Target, a GYD domain-containing protein: MPLYVMLANLTGRGRRMGHDNPNLLSEAAAAVETPSGRILTQYAVLGRYDFVIITEAADNQSAVRLSLELGLTAGLNIETLPALHIGVLSDEEHISVLRDAGVALNLPTGPDESDATDDWRIPDQPA

Starting design, a 73-residue minibinder: SPEEIREMVKEMLEKIKDFDKEDREEMAANIFEQITRLILRNADPDNEKEAAEFIVEIAEMIRKFLEEAEAAQ

Backbone model:
């Protein structure tokens, strides 16, 4: 599925909800996932935005639905950007590597497991 | 599809109906912004007028919703 970058800021509602639940964003990501849209990874960042969230979705409409559901559930104001991966892999290959790496990260792995992926030249997948 | 977009907007608005006024207006603004960008990305040079008219329709739907929600409080 196509990739999207979601640039998110906590709303006032989101700060109130997150104060009571430090796991809000990860729980929201799991709760909003559908066959047509899911969260691949997310980053807490510094600067203008609070989070950068990488998603896949069937099309632009599915991405906007995912974004609005995530914003509602986690109290986020989200700007959704259609994205293309600019690496040596296609978007489909890049998504496949992220999914396979996600499965591997559920197991105890050494640094060599990270080096064995084809995403060596691509930024690592932070938790 | 315009009808799917209308349905999505109605669903999201229903979910925020009981928010405090400030939270409701904040989420409604985000809905409008993201839906507007979706409509514009779907548009091509041959249907820009229809896209603009649809954006106005969505804006009126949201405005009417906010007025009704405030009156009910």
């Amino acid at each position: 599925m196509p990739l999207y970058v979601m640039l998110a800021n906590l709303t006032g509602r989101g700060r109130r909800m997150g104060h009571d639940n430090p796991n809000l964003l990860s729980e929201a990501a799991a709760a909003v996932e559908t066959p047509s849209g899911r969260i691949l990874t997310q980053y807490a960042v510094l600067g203008r935005y609070d989070f950068v969230i990488i998603t896949e979705a069937a099309d632009n409409q599915s991405a906007v639905r995912l974004s609005l559901e995530l914003g509602l559930t986690a109290g986020l104001n989200i700007e959704t950007l259609p994205a293309l991966h600019i690496g040596v892999l296609s978007d489909e290959e890049h998504i496949s590597v992220l999914r396979d790496a996600g499965v591997a990260l559920n197991l105890p792995t050494g640094p060599d497991e990270s080096d064995a992926t084809d995403d060596w030249r691509i930024p690592d997948q932070p938790a | 599809s315009p009808e799917e977009i209308r349905e999505m907007v109605k669903e999201m608005l229903e979910k925020i109906k009981d928010f405090d006024k400030e939270d409701r207006e904040e989420m409604a603004a985000n809905i409008f912004e993201q839906i507007t960008r979706l409509i514009l990305r779907n548009a091509d040079p041959d249907n820009e007028k229809e896209a603009a008219e649809f954006i106005v329709e969505i804006a009126e739907m949201i405005r009417k919703f906010l007025e009704e929600a405030e009156a009910a409080q």

The site combines a target helix running from N60 to L72, a neighbouring strand from L76 to T80, and a patch formed by T11, G12, R13 and R16. The target helix presents nonpolar V64, L68 and L72 beside charged R65 and E69. Binder helix 1 lies against this helix, while binder helix 2 also reaches the strand and the patch. Structures and outcomes are computed, not measured, with each effect obtained by comparing modelled interfaces. All mutations are in the binder, and each mutant is built on and compared with the incumbent, the best design so far.

With M12D+N30Q, predicted affinity falls. In helix 1, M12 rests against target L68 and E69; aspartate gives up that packing and brings a negative charge close to E69. In helix 2, Q30 still touches target N77 but lacks the asparagine's hydrogen bond to the backbone of target I78. Charge repulsion is a plausible cause, although this mutant does not separate the two mutations.

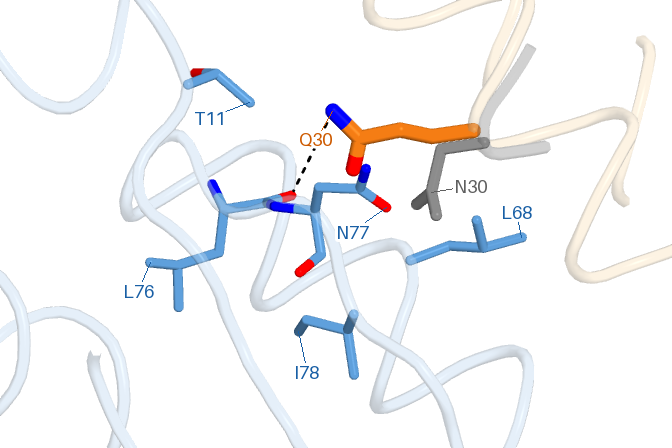
N30Q beside target L76, N77 and I78, with the old side chain gray, the new one orange and target residues blue. Only one of the repeated predictions is pictured each time, with dashes for its possible hydrogen bonds; the discussion ignores those that don't recur across predictions.

S1A+K15F is expected to be a much weaker binder. Residue 1 only grazes target Q61 in either form. At position 15 in helix 1, phenylalanine keeps the contact with target L72 but cannot replace the lysine's salt bridge to target E69. Packing also shifts elsewhere, with binder I16 gaining contact with target L72 as binder F19 loses it. The missing charge pair is the likelier explanation.

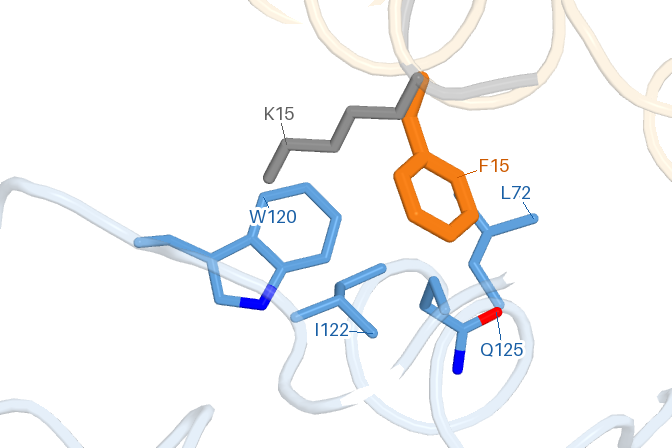
K15F with target L72, W120, I122 and Q125, the old binder superimposed on the new pose.

M8V reduces predicted binding. Methionine extends from helix 1 across target Q61, V64 and R65, whereas valine makes only marginal contact with target R65 and L68. The branched side chain appears too short to span the gap between the helices.

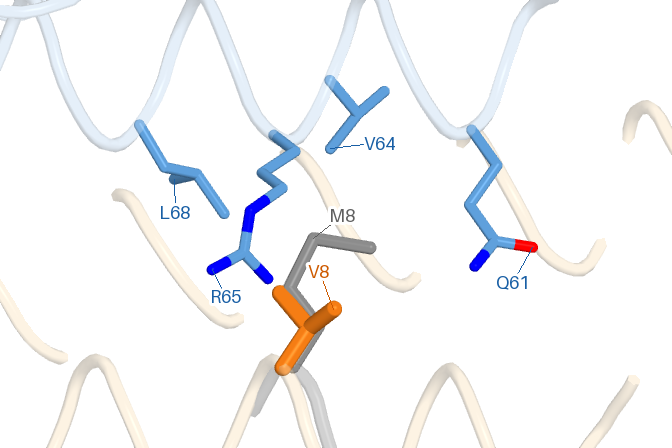
M8V with target Q61, V64, R65 and L68.

Predicted affinity is lower for D23A+Q34S. Both positions lie in helix 2. A23 stays against target R13 but loses the salt bridge to target R16, which binder D20 takes over. Q34 hydrogen bonds to target S67, T80 and the I78 backbone, while serine retains only the packing against target L68. Since the salt bridge is replaced and these hydrogen bonds are not, shortening residue 34 probably matters more.

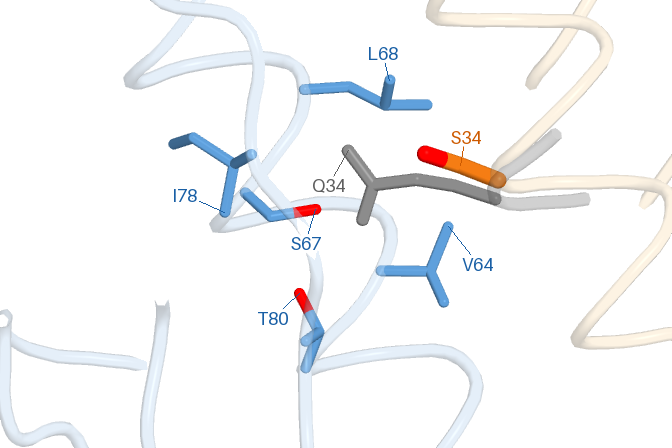
Q34S with target S67, L68, I78 and T80.

M8L+R41A improves predicted binding and becomes the incumbent. Leucine keeps the contact with target R65, though not the methionine's packing on target Q61 and V64. In helix 2, R41 lies against target P82, whereas alanine just brushes target N60. Binder E11 also comes near the like-charged target E69. These contacts do not explain the gain, and neither mutation can be credited alone.

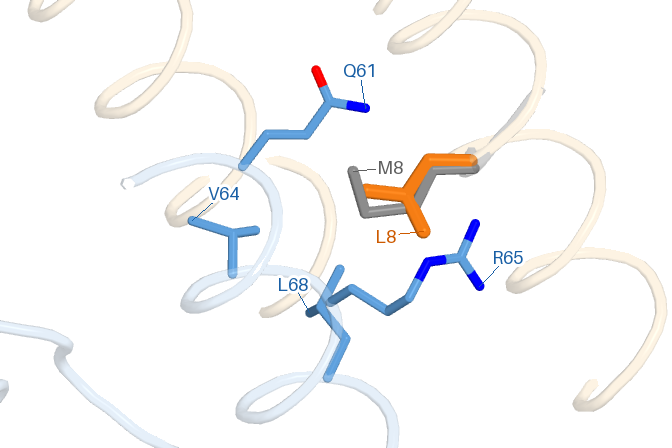
M8L with target Q61, V64, R65 and L68.

With Q34E, predicted affinity rises, and the mutation is carried forward. Glutamate preserves the hydrogen bonds to target S67 and T80, and its backbone partner shifts from target I78 to T80. Its packing extends from target L68 to include I78, E79 and T80. A carboxylate of nearly the same shape as the amide seems to suit the hydroxyl and backbone donors here. The gain comes despite the loss of binder R37's salt bridge to target E79 and binder N30's hydrogen bond to target N77.

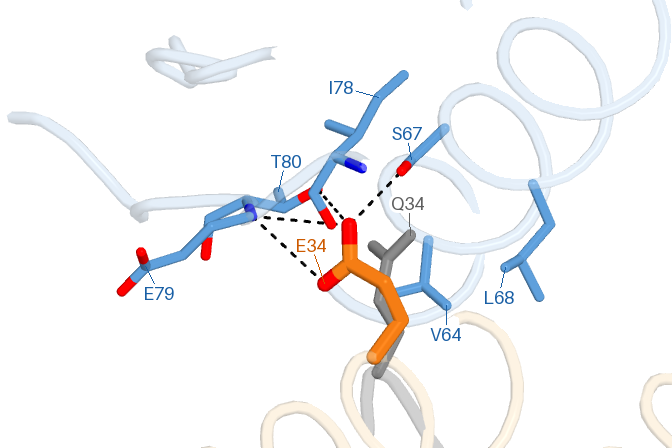
Q34E with target S67, L68, I78, E79 and T80.

I16W is expected to hurt binding. Isoleucine in helix 1 hardly reaches target L72, while tryptophan lies against both target R13 and L72. Elsewhere, binder L8 loses contact with target L68, and binder E26 loses its hydrogen bond to the target G12 backbone. Accommodating the large ring may therefore cost more than its added packing returns.

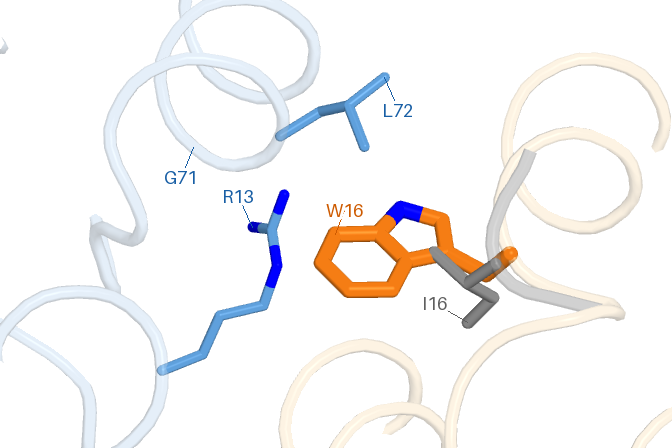
I16W with target R13, G71 and L72.

D23S leaves predicted binding essentially unchanged, and the incumbent stays. Serine remains against target R13 and replaces the salt bridge to target R16 with a hydrogen bond. Binder D20 again pairs with that arginine, which may compensate for the charge removed at position 23.

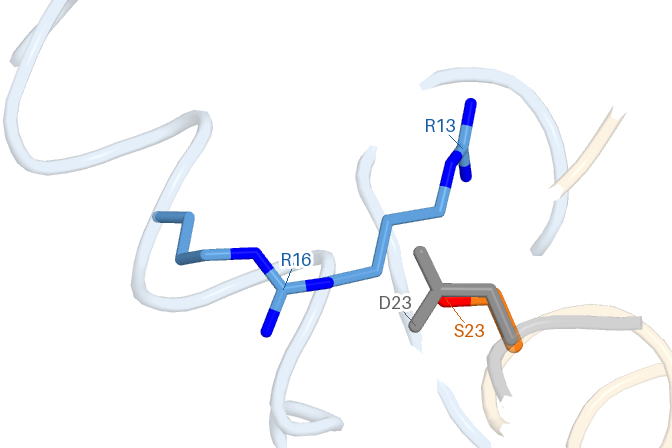
D23S with target R13 and R16.

Predicted affinity falls sharply with K15L+E34H. Leucine maintains contact with target L72 but forfeits the salt bridge to target E69. Histidine still hydrogen bonds to target S67 and T80 and touches V64, yet loses the packing on target E79 and T80 and the bond to the T80 backbone. Either mutation could account for much of the drop.

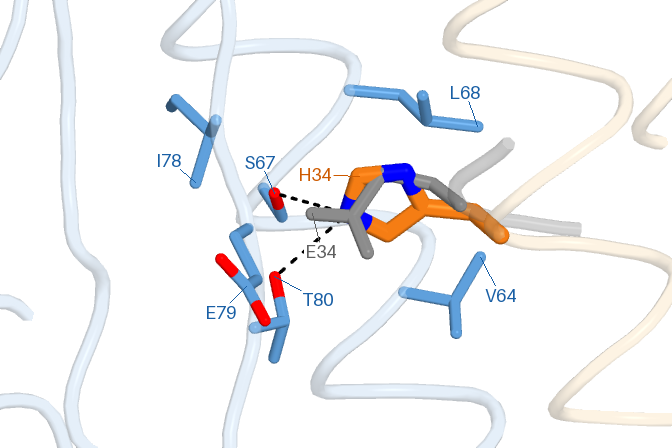
E34H with target V64, S67, L68, I78, E79 and T80.

I31V+L38N greatly reduces predicted binding. Both residues are in helix 2, where V31 makes firmer contact with target L68 than isoleucine does. L38 covers target N60, Q61 and V64, but asparagine keeps only V64, and binder E34 loses its packing against target I78. A polar amide is probably a poor substitute for leucine's nonpolar surface, though a contribution from I31V cannot be excluded.

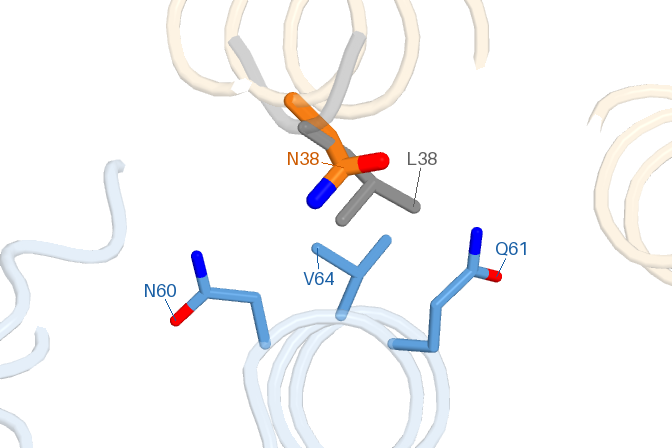
L38N with target N60, Q61 and V64.

For K15R, predicted affinity is about the same, so lysine is retained. Arginine reproduces both the salt bridge to target E69 and the contact with target L72. This suggests that the position needs a positive charge on a long side chain, which either residue supplies.

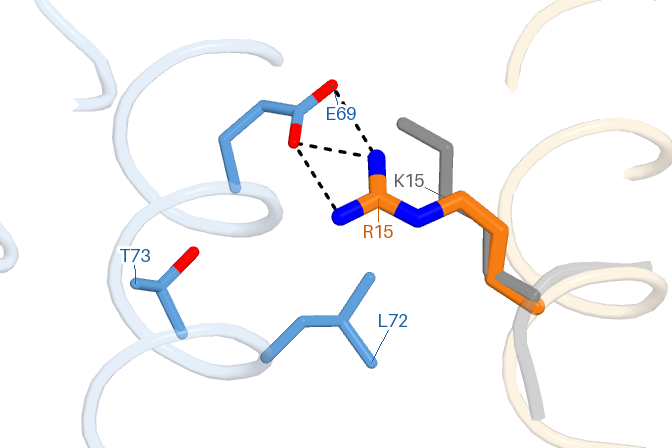
K15R with target E69, L72 and T73.

I16A has no clear effect on predicted binding and is not adopted. Like isoleucine, alanine only skims target L72, so the truncation removes little from the interface. Binder L8 and E26 lose the same contacts as in I16W, which suggests that those losses alone do not explain the tryptophan result. Position 16 seems to tolerate shrinking better than added bulk.

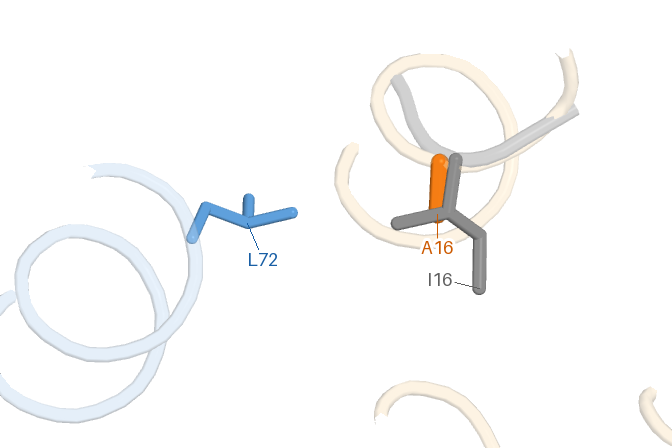
I16A with target L72.

Predicted binding holds roughly steady with F19W, and the incumbent is kept. This binder loop residue sits against target R13 and L72 whichever ring it carries. The larger indole finds no new partner, so phenylalanine appears sufficient to cover this surface.

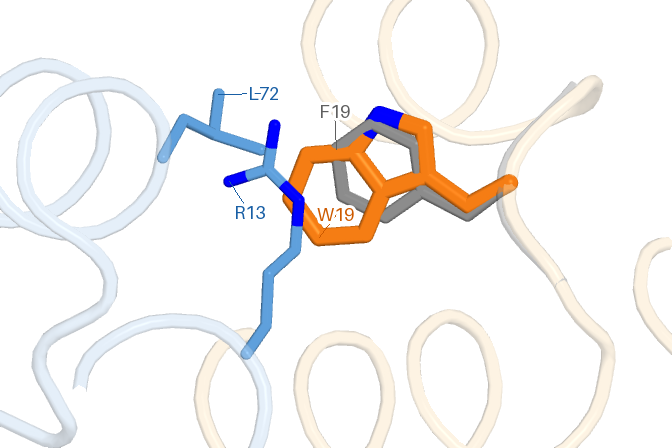
F19W with target R13 and L72, the old binder superimposed on the new pose.

L38A+N42S is expected to be a weaker binder. Alanine trades leucine's coverage of target N60, Q61 and V64 for a glancing contact with V64. Farther along helix 2, N42 is only marginally in touch with target N60, and serine has no consistent partner. Binder N30 and E34 also lose contacts with the target strand. Together with the L38N mutant, this points to a need for nonpolar bulk at position 38, although neither mutant isolates it.

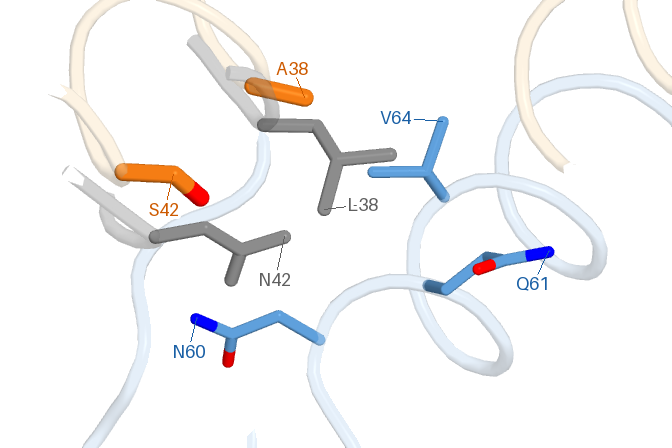
L38A+N42S with target N60, Q61 and V64.

E26F+R37E lowers predicted affinity. In helix 2, E26 touches target T11 and hydrogen bonds to the target G12 backbone, while R37 lies along target E79 and hydrogen bonds to the target I78 backbone. Neither replacement keeps a stable contact. The phenyl ring cannot accept such a bond, and glutamate at 37 lacks arginine's donors and may be repelled by target E79. The share of each mutation is unresolved.

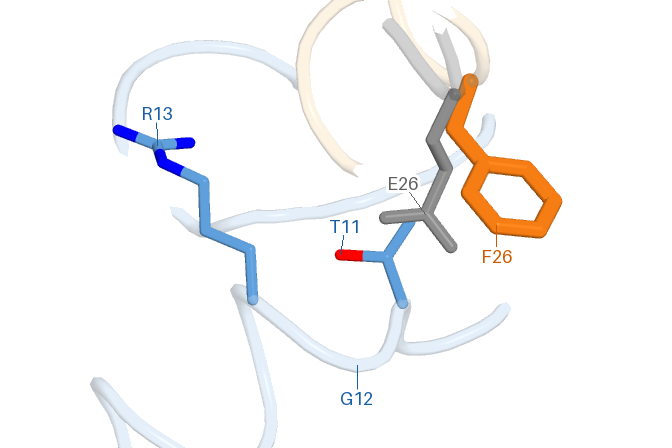
E26F with target T11, G12 and R13.

With N30Q+E70D, predicted binding is effectively unchanged, and neither mutation is kept. Q30 stays against target N77 and exchanges the backbone hydrogen bond to target I78 for one to target L76. Binder residue 70, in helix 3, has no persistent target contact in either form. The tolerance of N30Q here suggests that M12D drove the earlier loss, although the background differs and Q30 made no replacement bond there.

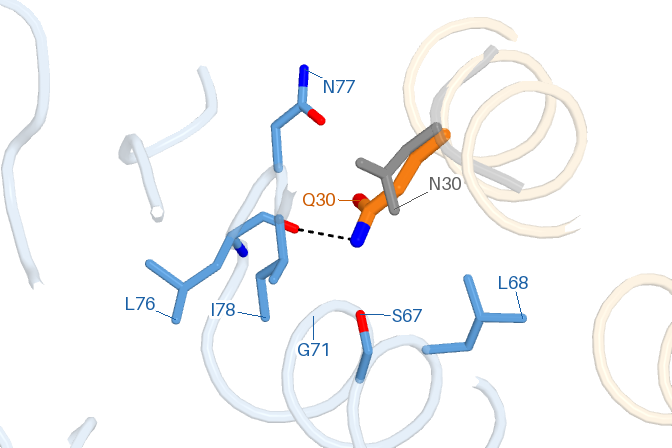
N30Q with target S67, L68, G71, L76, N77 and I78.

Predicted affinity is much lower for K15L+D23E. E23 preserves the aspartate's contact with target R13 and salt bridge to target R16. L15 still meets target L72 but cannot pair with target E69. Because position 23 keeps its interactions, the lost charge at 15 is the probable cause, consistent with the large drop in every mutant that removes it.

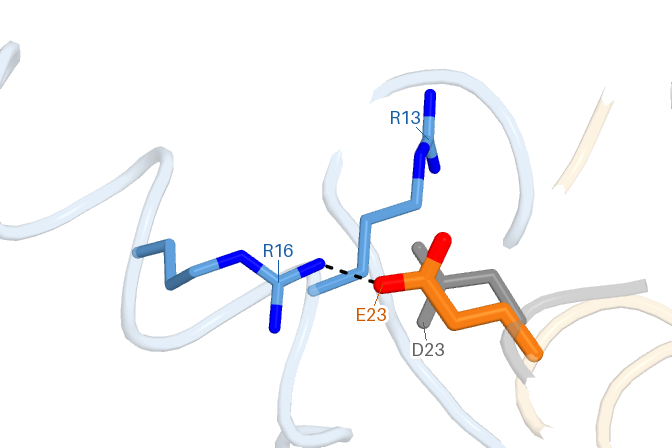
D23E with target R13 and R16.

S1L+E34Y is expected to hurt binding severely. Residue 1 remains at the fringe of target Q61. Tyrosine packs broadly against target V64, S67, L68, I78 and T80 and still hydrogen bonds to S67 and T80, but loses the target E79 contact and the T80 backbone bond. Binder N30 also loses its bond to target I78, and binder L8 leaves target R65. As with histidine, the ring may fit the space between helix and strand less well than glutamate, even with the side-chain hydrogen bonds preserved.

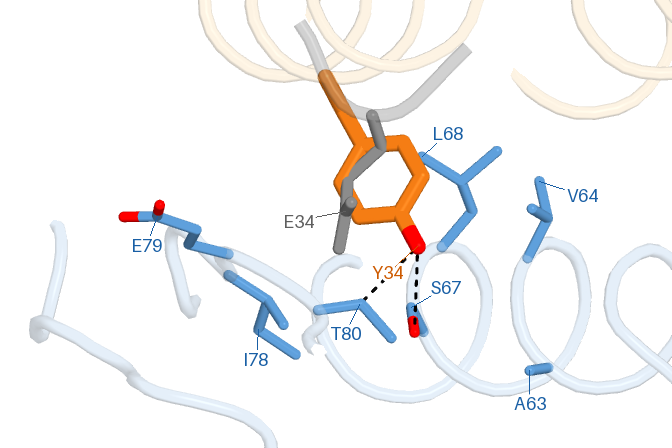
E34Y with target V64, S67, L68, I78, E79 and T80.

The best design carries M8L+Q34E+R41A. Its predicted affinity is much higher than that of the starting design, and its interface is modelled with confidence.

Final design: SPEEIRELVKEMLEKIKDFDKEDREEMAANIFEEITRLILANADPDNEKEAAEFIVEIAEMIRKFLEEAEAAQ

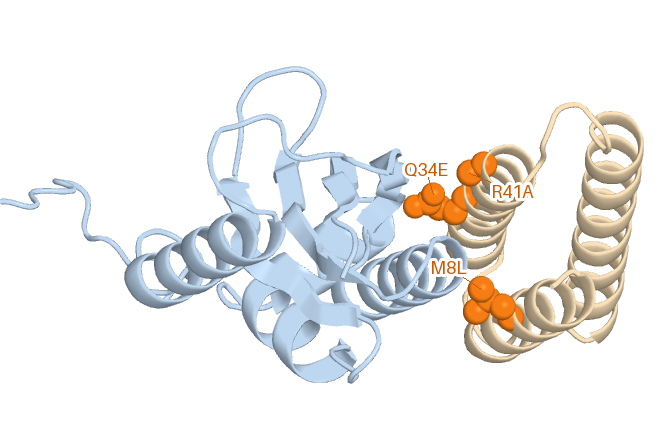
The final complex, with the target pale blue, the binder pale orange and the side chains changed by M8L+Q34E+R41A as orange spheres.

The predictions favor a binder anchored at positions 15, 34 and 38, although the evidence for 15 and 38 comes largely from paired mutations. Position 34 does best with glutamate, which reaches target S67, T80 and the strand backbone. Position 15 calls for lysine or arginine to pair with target E69 while lying against target L72, and position 38 for leucine to cover target N60, Q61 and V64.

Around these, the models favor leucine or methionine over valine at binder position 8, methionine at 12, and retaining E26 and R37 for their hydrogen bonds to the target backbone. The binder tolerates A16, W19, S23 and Q30 without predicted gain, and appears not to need R41. The changes to avoid are a nonpolar residue at 15, a short or aromatic one at 34, a small or polar one at 38, tryptophan at 16, and probably acids at 12 and 37, which face target E69 and E79.